Q: The target is Calmodulin-like protein 1: MAEAHNLTDGQISEFKEAFALFDKDGDGTITTDELGVVMRSLGQNPTEAELQEMITEVDTDGNGTIDFKEFVNLMAKKMKETDTEEELREAFKVFDKDGNGYISAAELRHVMTNLGEKLTEEEVDAMIKEADTDGDGQVDYNEFVKMMINVK
The starting binder is a nanobody, numbered sequentially along its chain: QVQLVESGGGLAQAGGSLRLSCAASGRDPWTFVRAWFRQPPGKEREFVAAGNYLLGKTYYADSVKGRFTISRDNAKNTVYLQMNSLKPEDTAVYYCAAGRLGYVYDPEDYDYWGQGTQVTVSS

This is the structural model for those sequences.
């Protein structure tokens, strides 16, 4: 049950305080109905679909409760996905001079081939073809970033 | 579709070394994370190491940091786990996994898994 996560002691302490406000019985759990409220108190804004997926993942026996360790793992995952999404979006935004949320396929290819490990041209072409659904050579890079991340 | 095949497991003495390999075949252009998990006897599967090969970041469980190194041979589409200074508590079935960007520590977030390779470290 020891799962690694990249959280500071200060972040974990903040999570404890928020979690404790909803753990009225002091039994170390909150209800699945309370998950969204606790996450929002910590600055997250999960959608209803995201909340349902999180609940399904942790409440495998259907008892309607979430312990603190499960909550910390959900928070760490949500926060890491948000940080990754923002990092990628900022890389593409440099080429969006009009601020309209789109860049050319050529600009997208340029960013992708200059990130970390080298991608092959075939791999980048396949990703762009999937993202440029109307074939106009302009890509909604916010949607492209969401395709790169495991967000359900 | 991606298939992952682990190799390189076996017996080692404490203080010894092993290198695991995870060869990938097939295509999924969205798979930027490769990872190793392990399942010790009678315990749940746990995170060992991961590489984010789009952003160039690596991650290690505290229990293996400084002893294990994850690496990738891009030309062979193969990821390695170099395991040095082995301990009996490293005994487990080791699984490789592949997935999209995001949170590397949760096995539920990975799309592809190998069948596992046994590592046994004697005292």
């Amino acid at each position: 049950m020891a799962e690694a996560h990249n959280l500071t002691d200060g972040q974990i302490s903040e999570f404890k305080e928020a979690f404790a406000l909803f753990d009225k019985d002091g039994d170390g759990t909150i209800t699945t109905d309370e998950l969204g409220v606790v996450m929002r108190s910590l600055g997250q804004n999960p959608t209803e679909a995201e909340l349902q997926e999180m609940i399904t993942e942790v409440d495998t026996d259907g008892n309607g409760t979430i312990d603190f360790k499960e909550f910390v793992n959900l928070m760490a995952k949500k926060m890491k996905e948000t940080d990754t999404e923002e990092e990628l979006r900022e890389a593409f935004k440099v080429f969006d001079k009009d601020g309209n949320g789109y860049i050319s396929a050529a600009e997208l290819r340029h960013v992708m081939t200059n990130l970390g490990e080298k991608l092959t041209e075939e791999e980048v072409d396949a990703m762009i073809k999937e993202a440029d659904t109307d074939g106009d050579g302009q890509v909604d890079y916010n949607e492209f970033v969401k395709m790169m991340i495991n967000v359900k | 579709q991606v298939q992952l095949v682990e190799s390189g497991g076996g017996l080692a003495q404490a203080g010894g070394s092993l290198r695991l390999s995870c060869a990938a075949s097939g295509r999924d252009p969205w798979t930027f994370v490769r990872a190793w998990f392990r399942q010790p006897p009678g315990k749940e599967r746990e995170f060992v190491a991961a590489g984010n090969y789009l952003l160039g970041k690596t991650y290690y469980a505290d229990s293996v940091k400084g002893r294990f190194t994850i690496s990738r041979d891009n030309a062979k589409n193969t990821v390695y786990l170099q395991m040095n200074s082995l301990k009996p508590e490293d005994t487990a079935v080791y699984y490789c996994a592949a997935g999209r960007l995001g949170y590397v520590y949760d096995p539920e977030d990975y799309d592809y898994w190998g069948q596992g390779t046994q590592v046994t470290v004697s005292s």

A: Every verdict on binding here, like every structure, comes from prediction rather than measurement.

Q: What do the binder substitutions Y53->R and V104->P together do to binding?

A: Predicted binding becomes stronger. In CDR2, R53 keeps the tyrosine's packing and backbone hydrogen bond with target E117, and its positive charge adds a salt bridge to target E123. In CDR3, P104 grazes target K80, where valine had no lasting contact. The salt bridge is a plausible cause, but neither substitution is tested alone. Both enter the baseline, the best design so far.

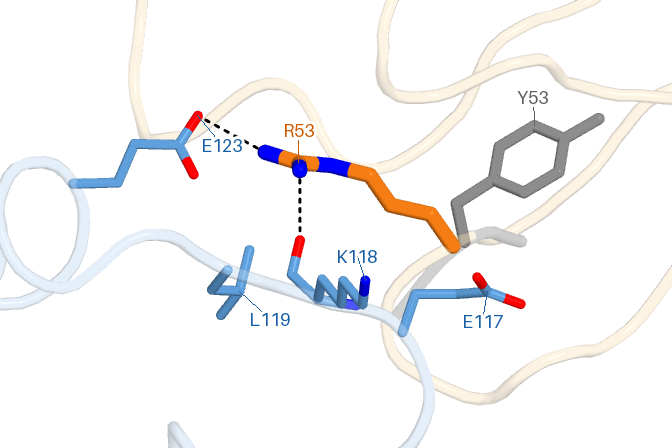
Y53->R beside target E117, K118, L119 and E123, with the old side chain in gray, the new one in orange and the target's residues in blue. Dashes in these pictures mark polar contacts in a single prediction; the discussion ignores those that don't recur across predictions.

Q: Does pairing T31->I with V33->H tend to improve or spoil binding?

A: It tends to spoil it in the model, so the baseline stays. Neither CDR1 position holds a contact with the target, before or after. Elsewhere, binder D109 loses its salt bridge to target K77, which suggests an indirect effect.

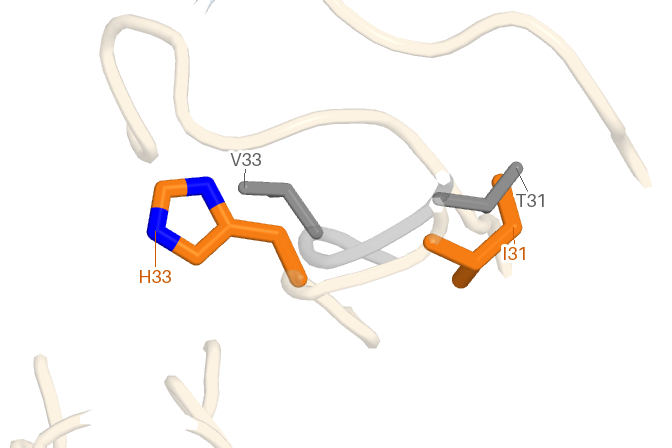
T31->I and V33->H, with no target residue near enough to draw.

Q: Is the variant with only V33->H worse at binding than the baseline?

A: Yes, it is predicted to be worse, and it is dropped. Histidine, like valine, has no steady target partner, and the scattered contact changes elsewhere don't explain the loss. A larger, more polar side chain may disturb the binder's own packing.

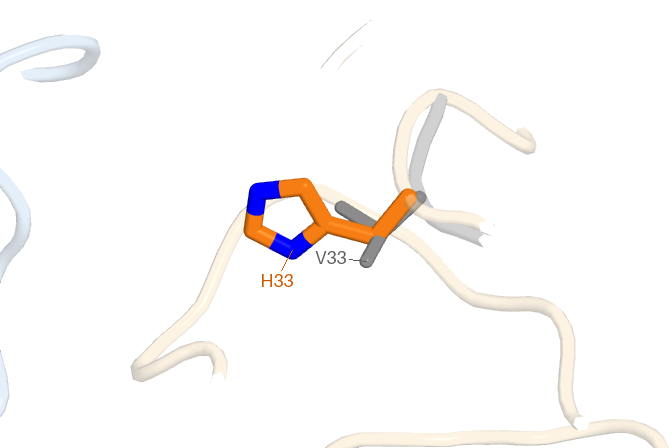
V33->H, with no target residue within drawing range.

Q: Does the P107->V variant bind the target more tightly than the baseline?

A: No, modelled binding is weaker, so proline stays. Neither residue at this CDR3 position engages the target consistently, and the contacts offer no explanation.

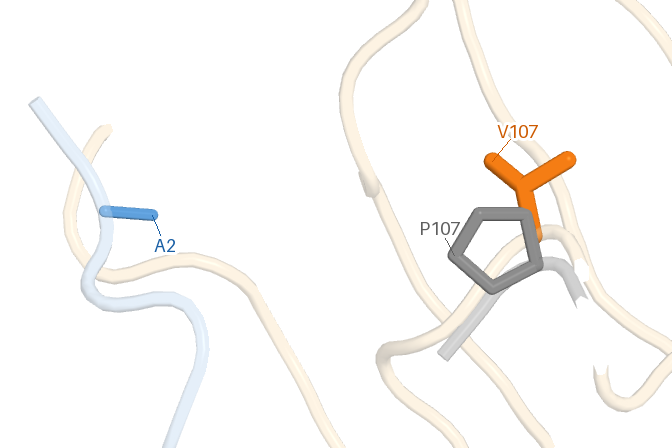
P107->V shown with target A2.

Q: Hypothetically, would L54->N make the binder worse or better?

A: Far worse, by prediction. In CDR2, L54 rests against target L115, L119 and M148 and makes a backbone hydrogen bond with target G116. With asparagine, the binder cannot be placed reliably, so there are no new contacts to read. A polar amide probably suits this greasy patch poorly, since burying it costs hydrogen bonds to water. The baseline keeps leucine.

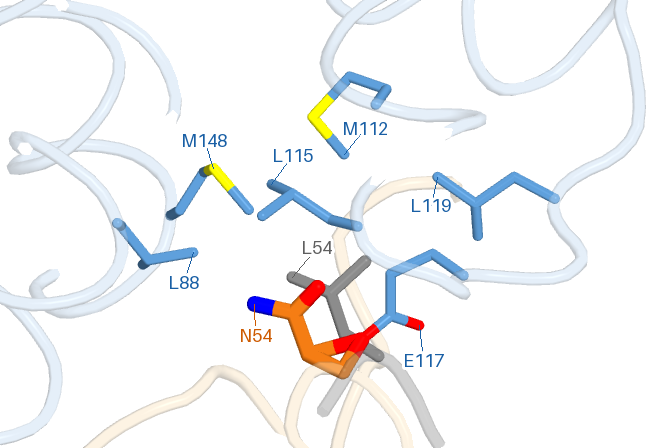
L54->N amid target L88, M112, L115, E117, L119 and M148.

Q: What consequence does K57->R have for binding?

A: Computed binding becomes weaker, and lysine stays. Either residue in this CDR2 position forms a salt bridge with target E87 while lying near the like charge of target K80. Binder L55, however, stops packing against E87. The broader arginine tip may fit less well despite carrying the same charge.

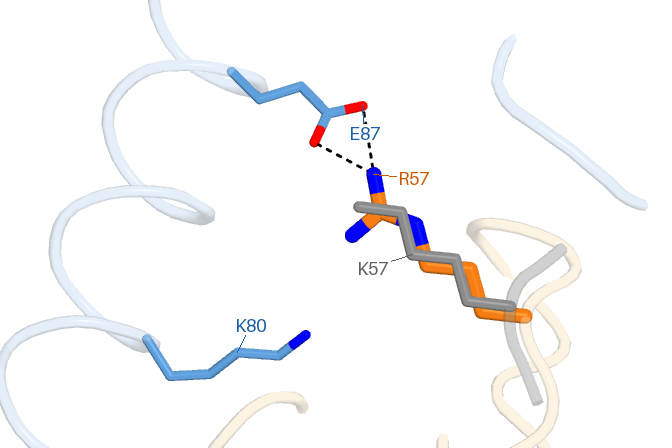
K57->R with target K80 and E87.

Q: Does N52->E tend to help or harm binding?

A: It is predicted to help, and E52 joins the baseline. This CDR2 position has no stable target contact in either form. Elsewhere, binder R27 now packs against target E122, and binder L101 regains a backbone hydrogen bond with target N150 that the first variant lost. The benefit may be indirect, through how the loops sit.

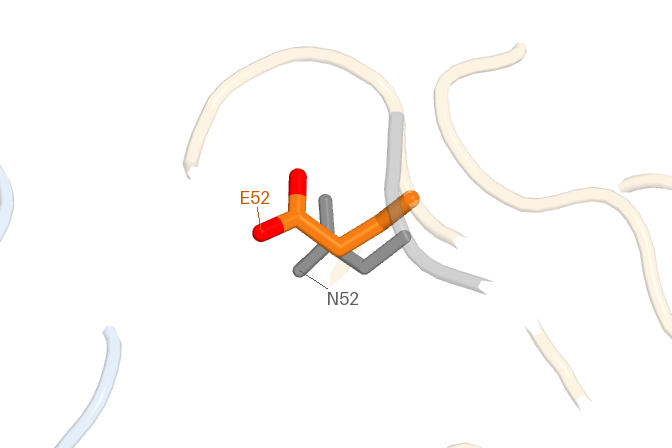
N52->E, with no target residue close enough to appear.

Q: Is the Y103->Q variant a worse binder than the baseline?

A: Yes, much worse in the prediction, and it is discarded. In CDR3, Y103 lies against A76, K77 and K80 of a target helix and hydrogen-bonds to the backbone of target E3. Glutamine holds none of these contacts. It presumably lacks the broad, flat face that lets a ring cover alanine and the carbon stems of lysines.

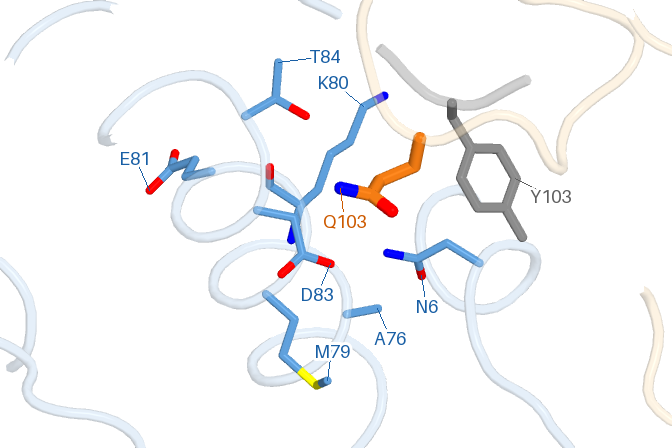
Y103->Q near target residues including A76, K80, E81 and T84.

Q: With P29->L and Y103->G, does the binder hold the target more tightly?

A: No, binding is expected to be far weaker, and neither is kept. In CDR1, L29 retains proline's packing against target E123 and M127 and adds A126. G103 loses all of the tyrosine's contacts, the binder shifts on the target, and binder R27 parts from target E122. Losing the ring is the likely cause, given the glutamine result, but the effect of L29 cannot be separated out.

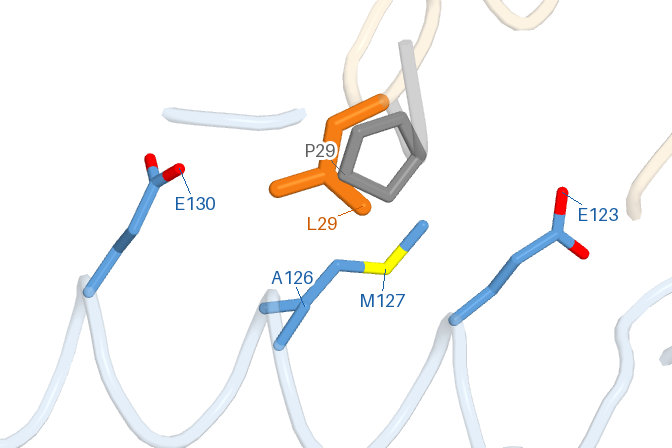
P29->L beside target E123, A126, M127 and E130.

Q: Would Y103->R together with Y105->T make binding worse or better?

A: Much worse, according to the model, so the baseline stands. R103 packs against target E81 in place of the tyrosine's partners and brings a positive charge close to target K77. Nearby in CDR3, T105 touches target A4, whereas Y105 touched target H5. Ring loss and repulsion at 103 could both contribute, as could the smaller residue at 105.

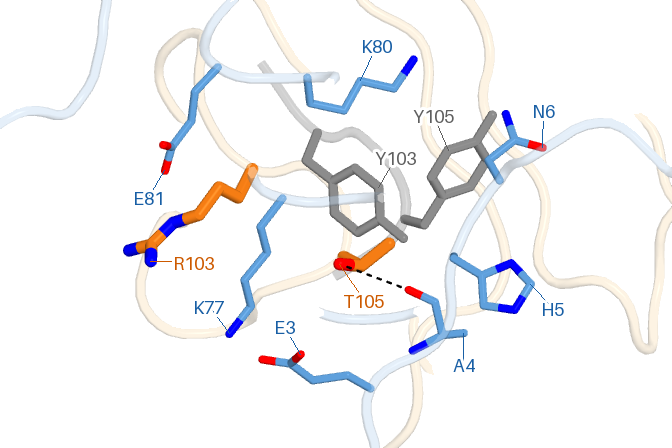
Y103->R and Y105->T with target residues including A4, H5, K77, K80 and E81.

Q: What happens to binding when K57->R is combined with G102->F?

A: It weakens in the prediction, and both are left out. R57 has the same charged neighbours as lysine. In CDR3, G102 only brushes target K80, E81, T84 and I149, while F102 packs against I149. Binder F32 and L54 both lose contact with target M112. Since K57->R is unfavorable alone, the phenylalanine's share is unclear.

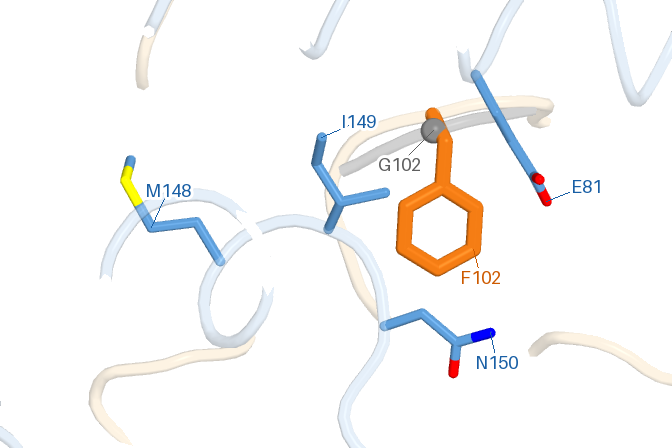
G102->F next to target E81, M148, I149 and N150.

Q: Does Y103->F tend to improve binding or spoil it?

A: It seems to do neither in the model, and the baseline keeps tyrosine. Phenylalanine gives up the hydrogen bond to the backbone of target E3 but still covers target A76, K77 and K80. Set beside glutamine, glycine and arginine, this suggests that the ring matters and the hydroxyl is dispensable.

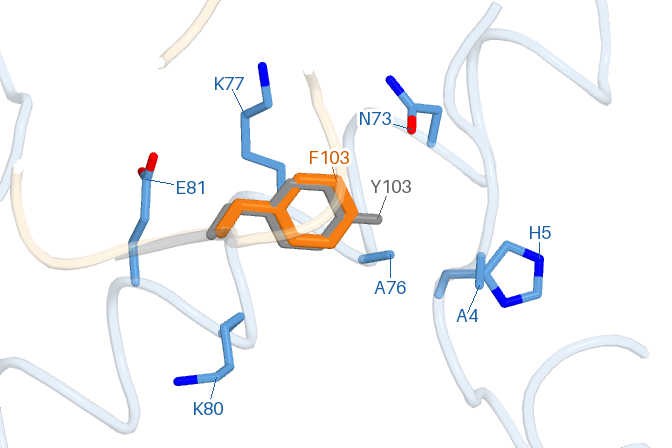
Y103->F among target residues including A4, H5, A76, K77 and K80.

Q: Is the variant with R27->K and G102->F worse than the baseline?

A: Yes, its computed binding is worse, and neither carries forward. In CDR1, K27 preserves arginine's salt bridge to target E122 but not its packing there. F102 only skims target I149, while binder R100 loses its packing against I149 and binder L101 loses its backbone hydrogen bond with target M148. Bulk at 102 may unsettle the loop, though F102 never appears alone.

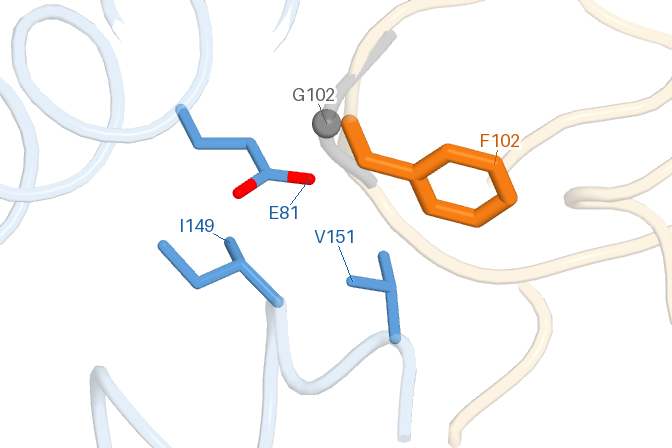
G102->F with target E81, I149 and V151.

Q: Does the L54->F variant bind more tightly than the baseline?

A: Yes, it is predicted to bind more tightly, and it becomes the baseline. F54 keeps leucine's contacts with target M112 and M148, leaves L115, and reaches L88 and V111. The backbone hydrogen bonds from binder positions 54 and 53 to target G116 and E117 disappear, as do binder R27's contacts with target E122, while the backbone of binder G102 gains a hydrogen bond to target K80. Fuller occupation of the hydrophobic pocket seems to outweigh the losses, which fits the poor showing of small, polar asparagine.

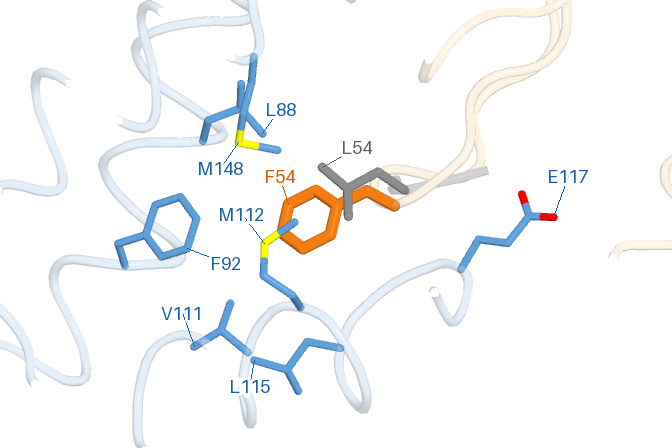
L54->F amid target L88, F92, V111, M112, L115, E117 and M148.

Q: Would P107->K make the binder worse at binding, or better?

A: Neither, as modelled, so proline is retained. P107 lightly touches target A2, and lysine finds no regular partner, although binder R27 recovers its salt bridge to target E122. The contacts don't reveal why lysine is tolerated here while valine is unfavorable in the earlier baseline.

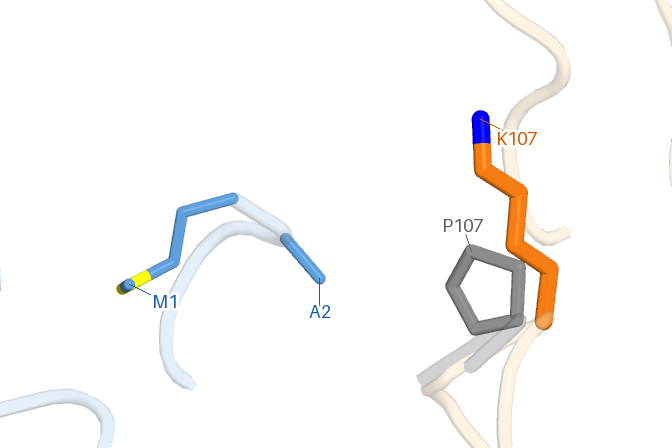
P107->K near target M1 and A2.

Q: Which design comes out best overall?

A: The one carrying N52->E, Y53->R, L54->F and V104->P. It is predicted to bind far better than the starting nanobody, with moderate confidence in the modelled interface.

Its sequence is: QVQLVESGGGLAQAGGSLRLSCAASGRDPWTFVRAWFRQPPGKEREFVAAGERFLGKTYYADSVKGRFTISRDNAKNTVYLQMNSLKPEDTAVYYCAAGRLGYPYDPEDYDYWGQGTQVTVSS

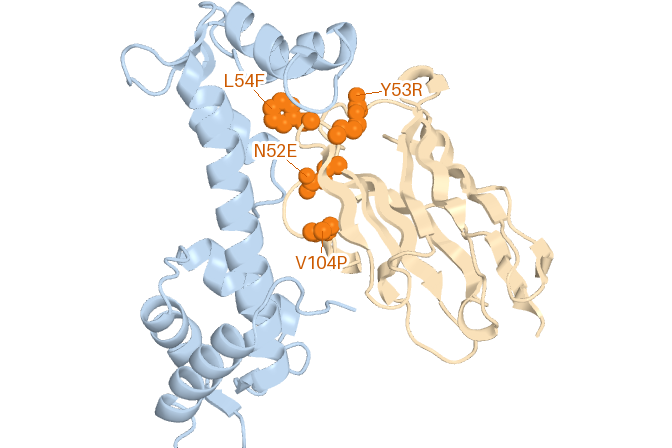
The whole final complex, with the target in pale blue, the binder in pale orange and the side chains that differ from the start as orange spheres.

Q: What does this target want from a binder?

A: The predictions favor large nonpolar side chains against its methionine-rich surface. The clearest case is binder position 54, where phenylalanine does better than leucine and contacts target L88, V111, M112 and M148. Binder W30, F32 and L101 also gather around target M148, though no variant tests them. At binder position 103, the preference is for an aromatic ring, tyrosine or phenylalanine, lying across target A76, K77 and K80.

Around these anchors, the favored design pairs charges: binder R53 with target E123, binder K57 with target E87, and binder D106 and D109 with target K77. R53 is supported only in combination with P104, and glutamate at binder position 52 appears to help without a direct contact.

The predictions argue most strongly against a small polar residue at binder position 54 or losing the ring at 103. They also disfavor histidine at 33, arginine at 57, valine at 107 and, less certainly, phenylalanine at 102. Neither a conserved charge nor a lack of target contacts guarantees that a substitution preserves predicted binding.